Mutating an antibody against a PepSY domain-containing protein

Target, a PepSY domain-containing protein from Paraburkholderia: MLKTTALIVTLGCSGAALASSSVTCPVHPTAEWLNEADARAQIEAHGYKIAKLQIDDNCYEVEAYNQDGRKVELHYDTKTLAVIRQKME

Starting antibody Fv, with heavy chain (HC) and light chain (LC) each numbered sequentially: VH: EVQLVESGGGLVQPGGSLRLSCAASGFTFSDYEMHWVRQATGKGLEWVSGIIILGITRYPDSVKGRFTISRENAKNSLYLQMNSLRAGDTAVYYCARVLTSGGGIRLGMDVWGQGTTVTVSS VL: DIQMTQSPSTLSASVGDRVTITCRASQSVSTFLAWYQQKPGKAPKLLIYKASTLHSGVPSRFSGSGSGTEFTLTISSLQPDDFATYYCKQYYRSPTFGQGTKVEIK

Backbone model:
Amino acid sequence: MLKTTALIVTLGCSGAALASSSVTCPVHPTAEWLNEADARAQIEAHGYKIAKLQIDDNCYEVEAYNQDGRKVELHYDTKTLAVIRQKME
Amino acid sequence: EVQLVESGGGLVQPGGSLRLSCAASGFTFSDYEMHWVRQATGKGLEWVSGIIILGITRYPDSVKGRFTISRENAKNSLYLQMNSLRAGDTAVYYCARVLTSGGGIRLGMDVWGQGTTVTVSS
Amino acid sequence: DIQMTQSPSTLSASVGDRVTITCRASQSVSTFLAWYQQKPGKAPKLLIYKASTLHSGVPSRFSGSGSGTEFTLTISSLQPDDFATYYCKQYYRSPTFGQGTKVEIK
């Protein structure tokens, strides 16, 4: 008496979550960084309304809204505030 | 030889409109944040608009809703459209280039034009 | 808006004098402060940015200091070319200028 139960094994792609747009900024000694409060003030002076600011991959990573209310993602050099990457949503 | 040259100033009645132009030469115009600054006769400097490389515009409350800054990078040109003009808008208007460190941090307005005069009078 | 207040409004001095102009911000502007020189009928010229860094070509007799809310422009030995009006400008947020300090010959 053979009961064949079809076991569907879902293979999780344990290595399949590739970040295709990982951004890395130039490395600077921490003493040379523009501090977070000053960086926020300068970004806001450009007209962005910051929703989130965090440090990631040597960048100030910013989610903000421009003057049209469109969401943007910005990656800034921590010393110079050069825009390393910009993505409109 | 970096140069900015303003034009388009003149006499206009209250409530009227005027468009200023600023022609840039001697540098890569599209790489720079640009501003307009005005000065009434015998008075101090007043910032009236800025436009960054990414096209975002900024204005003080005194001109917001009446003035519009714009740029045409292909023509190396900056503009200021002024509407609903008032006597208090009478001034010399300068365009200015902003010096930046590595393209990001603003350092100051390092190049100015010689200005164009706007007179708002009946 | 961040209000910038300069003092004095007018200063009389002689060639060779040490001249000090102060600029006060209504709230902290960190080091995001510039100084400009303006002569009558001319556009302003950038002297100093980031509170203390001399712009290219500016004579070393000019110096700037300060951070936060208090800033100073110093001319160590006044020269005939230095009789002008001086403006501070904060650029921490939307730019605002001080009202100016006129340096006149005594």

All structures here were computer models, and every binding outcome was predicted from them rather than measured.

1. HC R106->K / LC F32->W underperformed the starting design in silico. In CDR-H3, lysine kept arginine's hydrogen bond to target H46 and added packing there. In CDR-L1, tryptophan still lay against target L34, D38 and Q42, and gained a hydrogen bond to D38. These contacts did not explain the decline, and the starting design remained the current lead.

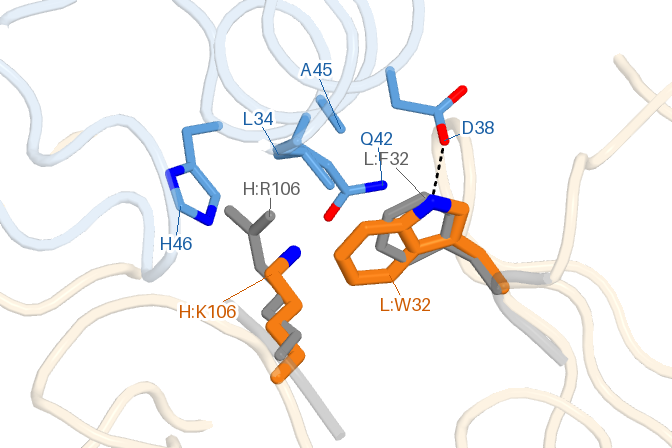
HC R106->K / LC F32->W near target L34, D38, Q42 and H46, with old side chains gray, new ones orange and target residues blue. Throughout, dashed lines are the polar contacts of just the one model drawn; a bond that most other predictions lack is treated as absent in the text.

2. HC I52->T / HC I56->M gave stronger predicted binding. Both sat in CDR-H2. Threonine packed against target H46 as isoleucine had, while methionine extended the contact at position 56 from target G47 and Y48 to N66 and Q67. Its longer, flexible chain probably suited this surface, though threonine may also have contributed. This mutant became the current lead.

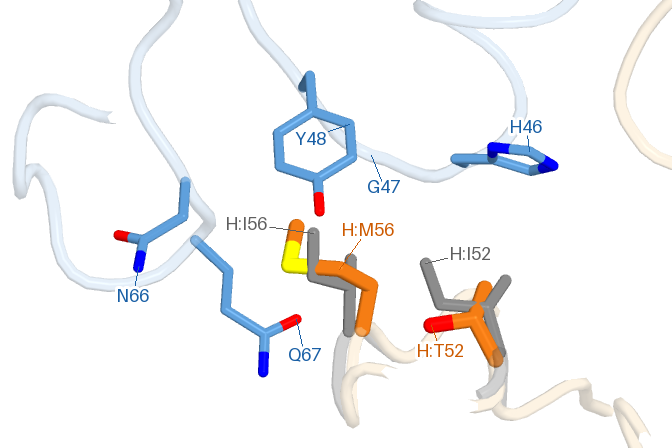
HC I52->T / HC I56->M beside target H46, G47, Y48, N66 and Q67.

3. HC E33->A / HC L54->P was a poorer predicted binder than the current lead. Alanine in CDR-H1 gave up glutamate's light touch on target H46. In CDR-H2, leucine had grazed target Y48, V83 and Q86, and proline no longer reached V83. Either small loss might have mattered, as might proline's constraint on the backbone.

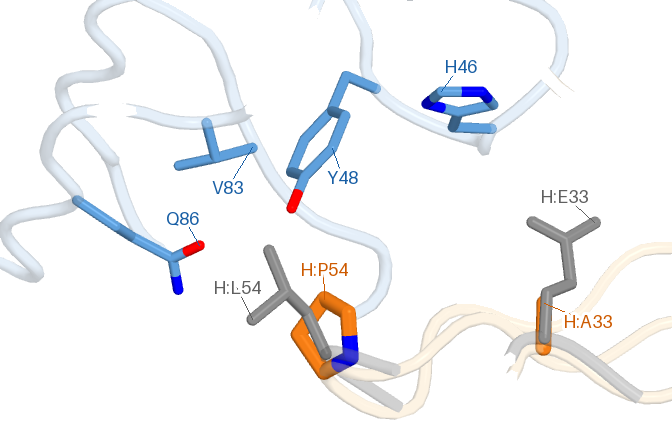
HC E33->A / HC L54->P with target H46, Y48, V83 and Q86.

4. HC T52->Q / LC Y91->W came out about level in silico, so the current lead stayed. Glutamine traded packing on target H46 for a hydrogen bond to its backbone, and HC R106 gained one to the backbone of target A45. In CDR-L3, position 91 still bonded to target Q42 through its main chain, which either aromatic residue could supply.

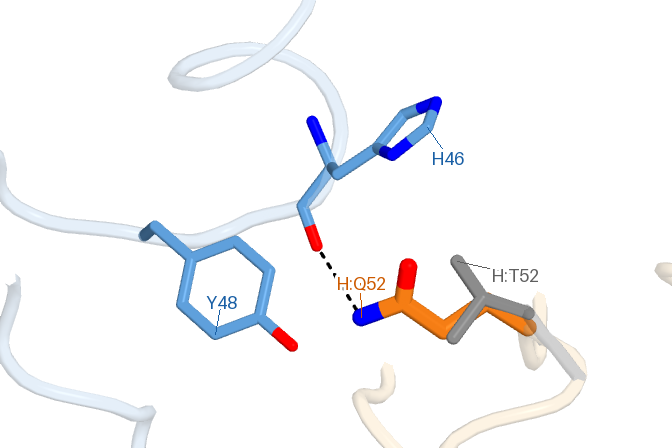
HC T52->Q next to target H46 and Y48.

5. HC T52->K / LC Y92->H was expected to be a far weaker binder. The model could not place it reliably, so its contacts were unknown. Threonine had packed on target H46, while the CDR-L3 tyrosine had rested on D38 and A41 of the target's helix and hydrogen-bonded to D38 and Q42. Histidine may have been too short to replace it, or lysine's charge unwelcome beside H46.

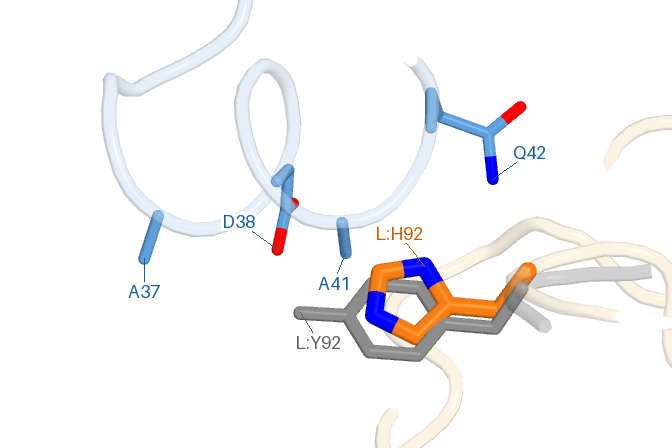
LC Y92->H laid onto the earlier design's pose, near target A37, D38, A41 and Q42.

6. HC G103->R / HC G104->F was far inferior by the score. These CDR-H3 glycines had skimmed the target loop at T80 to A82. Arginine found no stable partner. Phenylalanine packed on target L81 and V83, and HC I105 gained contact with L81 but lost its backbone hydrogen bond to T80. The added bulk probably disturbed the close approach of the two backbones.

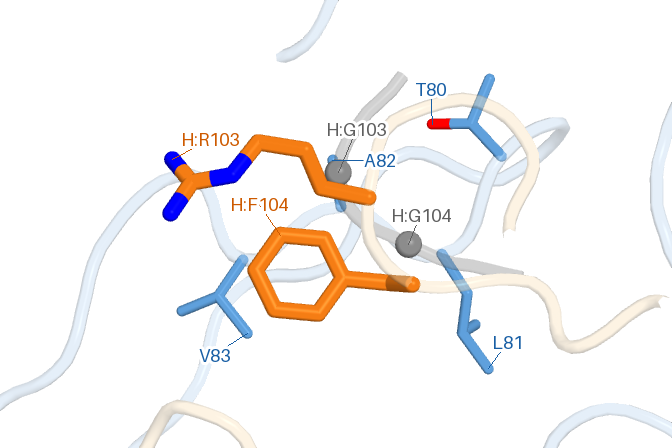
HC G103->R / HC G104->F along target T80, L81, A82 and V83.

7. HC R106->P / LC H55->Y outperformed the current lead in silico and replaced it. Proline gave up arginine's hydrogen bond and packing with target H46, only brushing Q42 and H46. HC R58 also left target G47. However, HC E33 now hydrogen-bonded to H46, HC I105 packed on Q42, and HC G102 paired its backbone with target V83. Proline may have favored a better-fitting CDR-H3 shape. LC 55, in CDR-L2, had no lasting target contact before or after, though an indirect effect remained possible.

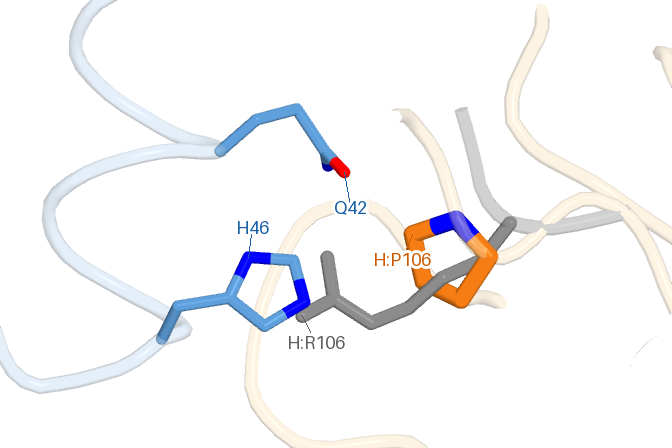
HC R106->P facing target Q42 and H46.

8. HC R58->M / LC P95->R left predicted binding essentially unchanged and was not kept. In CDR-H2, methionine retained packing on target H46 but lost arginine's packing and hydrogen bond at A45. The new CDR-L3 arginine grazed both residues, where proline had made no steady contact. Hydrogen bonding to target Q67 shifted from HC T57 to the HC G55 backbone, and HC I105 slipped off Q42.

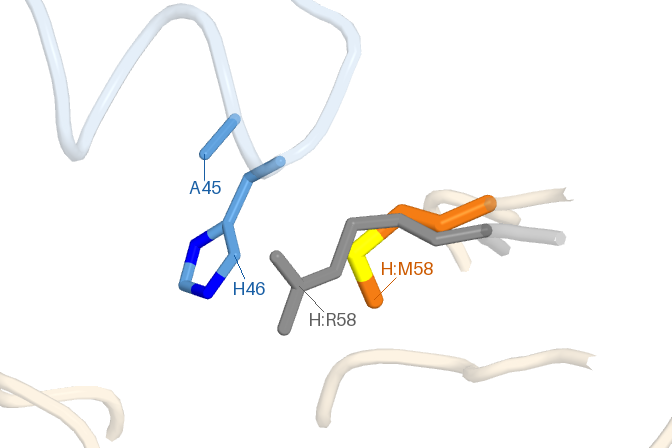
HC R58->M alongside target A45 and H46.

9. HC R58->M / HC M109->F was a better predicted binder and became the current lead. Methionine 58 again let go of target A45 and stayed on H46, but now HC M56 also packed there, and the bonds from HC T57 to Q67 survived. Position 109 stayed clear of the target, so phenylalanine may have supported CDR-H3 from within. The contrast with mutant 8 suggested that the accompanying mutation mattered.

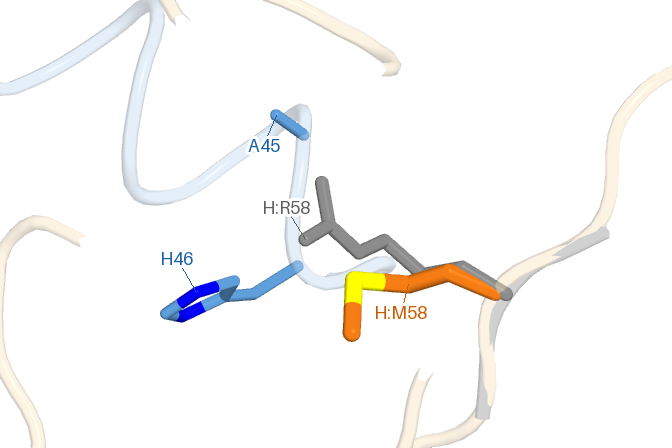
HC R58->M with target A45 and H46.

10. HC G102->L / LC F32->L gave weaker predicted binding. Position 102 kept its backbone bond to target V83. Leucine at LC 32, however, reached only target Q42, whereas phenylalanine had also covered L34 and D38, and HC I105 lost its packing on Q42. Removing the broad aromatic ring was the likelier cause.

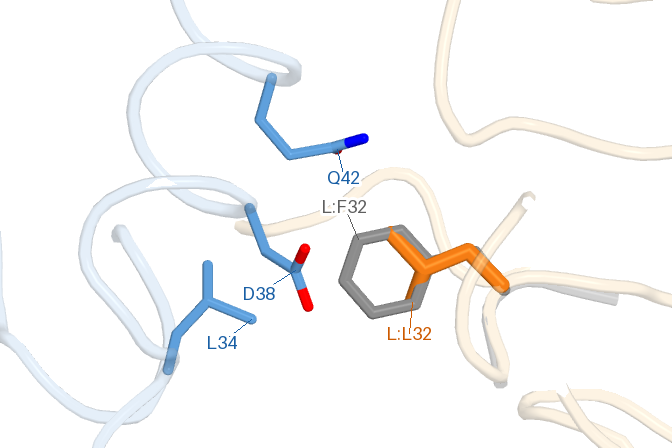
LC F32->L near target L34, D38 and Q42.

11. HC G104->A / LC R93->K roughly matched the current lead in silico without displacing it. Alanine exchanged glycine's backbone bond to target L81 for packing on T80 and A82. In CDR-L3, lysine merely brushed target A45, losing arginine's salt bridge to E44 and packing on A41, while LC F32 came off D38. Either the new packing compensated, or those contacts contributed little.

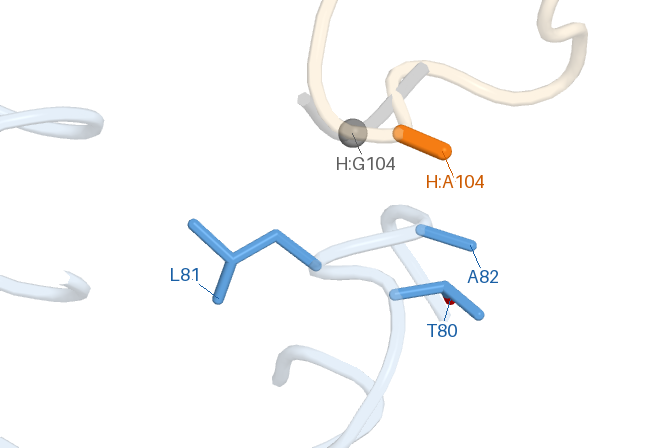
HC G104->A against target T80, L81 and A82.

12. HC P106->S / LC S30->Y underperformed by a wide margin in silico, and no dependable binding position emerged. Proline had lightly touched target Q42 and H46, and the CDR-L1 serine had hydrogen-bonded to target D38. Loosening CDR-H3 or crowding D38 with a large ring could each have been responsible.

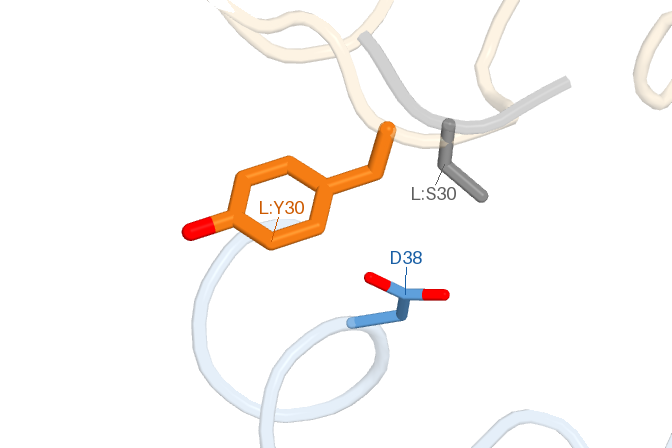
LC S30->Y beside target D38.

13. HC L54->Y / LC S30->N was inferior by the score. Asparagine preserved the hydrogen bond to target D38. In the current lead, leucine 54 packed on target V83 and Q86, but tyrosine held only V83. HC M58 gained target A45, while HC M56 left H46, and HC G102 and G104 lost their backbone bonds to V83 and L81. The larger ring may have unsettled the neighboring CDR-H3.

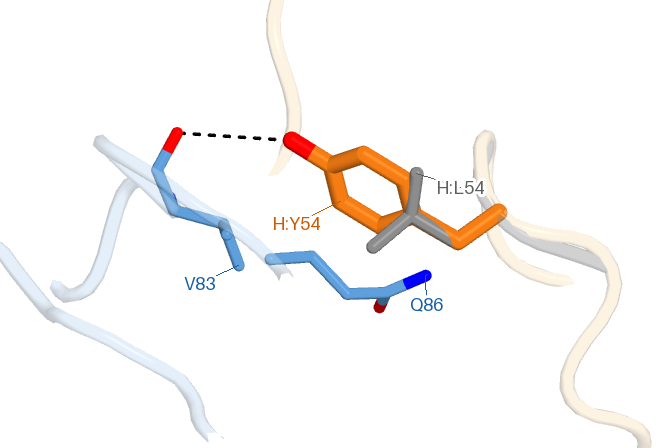
HC L54->Y near target V83 and Q86, with the old binder laid onto the new pose.

14. HC M56->F / LC Y92->A was a much poorer predicted binder. Methionine had spanned target H46 to Y48, N66 and Q67, but the stiffer phenylalanine met only Q67. Alanine lost tyrosine's hydrogen bonds and just grazed the target helix. Although HC P106 now packed on H46, HC L54 lost its packing and HC G102 its bond to V83. Both mutations plausibly hurt.

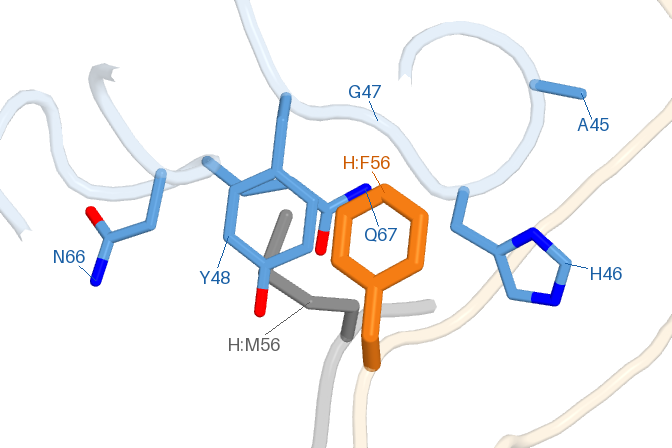
HC M56->F among target H46, G47, Y48, N66 and Q67.

15. For HC G102->E / LC S30->D, predicted binding was far weaker. Aspartate replaced a hydrogen bond to target D38 with a nearby negative charge, probably causing repulsion. Glutamate packed on target T80 but lost the backbone bond to V83. HC G104's bond to L81, one from HC T57 to Q67, and HC I105's packing on Q42 also disappeared.

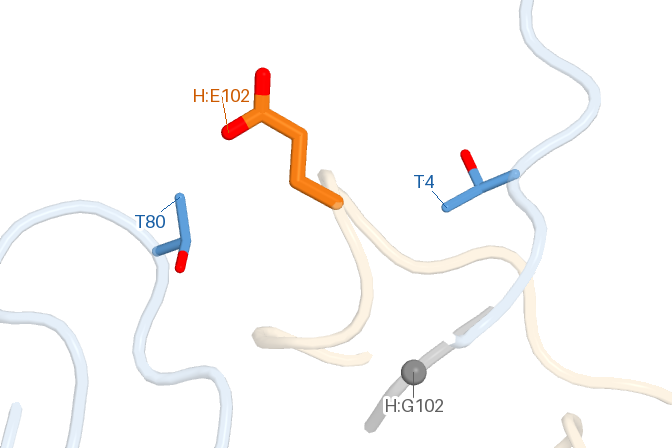
HC G102->E near target T4 and T80, with the old binder laid onto the new pose.

16. HC L54->I / LC Y92->I was expected to bind much more weakly. Isoleucine 54, branching closer to the backbone, only skimmed target Y48 and Q86 instead of packing on V83 and Q86. Isoleucine 92 kept the main-chain bond to target Q42 but lost tyrosine's hold on D38 and A41. HC M56 left H46, and HC G102 and G104 lost their backbone pairing with the target.

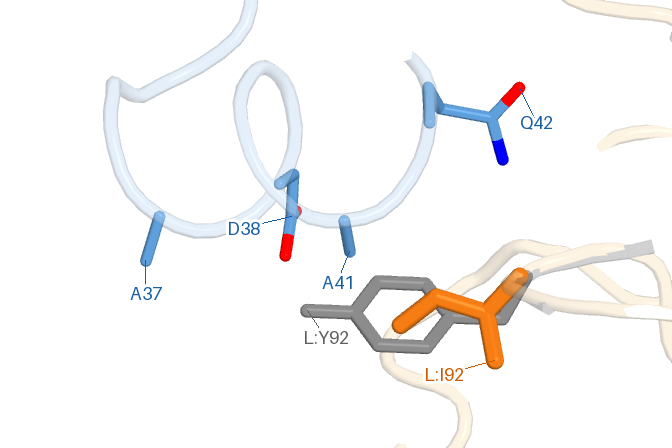
LC Y92->I facing target A37, D38, A41 and Q42.

17. HC L54->I / LC S30->A also underperformed in silico. Alanine, lacking a hydroxyl, could not hydrogen-bond to target D38. The HC losses repeated those of mutant 16, pointing to isoleucine 54 as their source. The smaller decline here suggested that replacing LC Y92 had cost more than trimming LC S30.

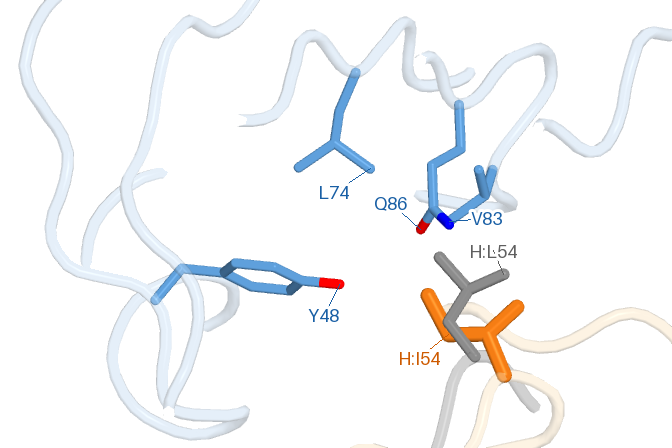
HC L54->I with target Y48, L74, V83 and Q86.

18. LC F32->L / LC Y91->Q was expected to be a weaker binder. Glutamine kept the main-chain bond to target Q42, but leucine again missed L34 and D38. HC L54 also left target Q86, and the backbone bonds of HC G102 and G104 vanished. The echo of mutant 10 suggested that position 32 needed phenylalanine's reach.

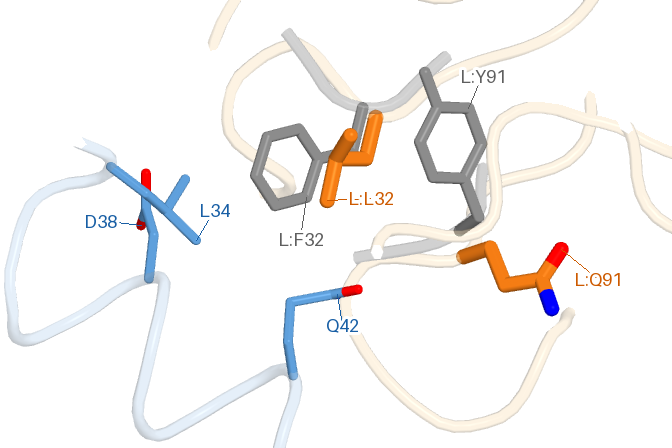
LC F32->L / LC Y91->Q beside target L34, D38 and Q42.

The best design was mutant 9, which carried HC I52->T / HC I56->M / HC R58->M / HC R106->P / HC M109->F / LC H55->Y. Its modeled interface was confident, and its predicted binding was far stronger than that of the starting design.

Final sequence: VH: EVQLVESGGGLVQPGGSLRLSCAASGFTFSDYEMHWVRQATGKGLEWVSGITILGMTMYPDSVKGRFTISRENAKNSLYLQMNSLRAGDTAVYYCARVLTSGGGIPLGFDVWGQGTTVTVSS VL: DIQMTQSPSTLSASVGDRVTITCRASQSVSTFLAWYQQKPGKAPKLLIYKASTLYSGVPSRFSGSGSGTEFTLTISSLQPDDFATYYCKQYYRSPTFGQGTKVEIK

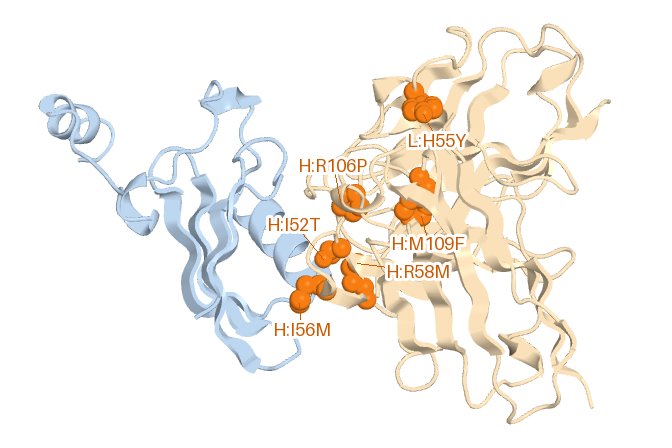
The whole final complex, with the target pale blue, the binder pale orange and side chains that differ from the start as orange spheres.

What did this target want? Mutations always came in pairs, so individual preferences remained inferences. Along the target helix, the predictions favored the aromatic LC F32 and Y92 over D38 and its neighbors, and a small hydrogen-bond donor, LC S30, at D38. LC 91 bonded to Q42 through its backbone, and the salt bridge from LC R93 to E44 appeared replaceable.

Around target H46, the predictions favored HC E33 as a hydrogen-bond partner, with compact T52 and nonpolar M58 packing alongside. Flexible HC M56 reached from H46 to Q67, where HC T57 added hydrogen bonds, and leucine fitted best at HC 54, against target V83 and Q86. For the target loop from T80 to V83, the favored partner was a glycine-rich CDR-H3 pairing backbone to backbone, followed by hydrophobic I105 and rigid P106.

The predictions argued against negative charge or a large ring at LC 30, smaller residues at LC 32 and 92, a rigid ring at HC 56, and bulk at HC 102 to 104.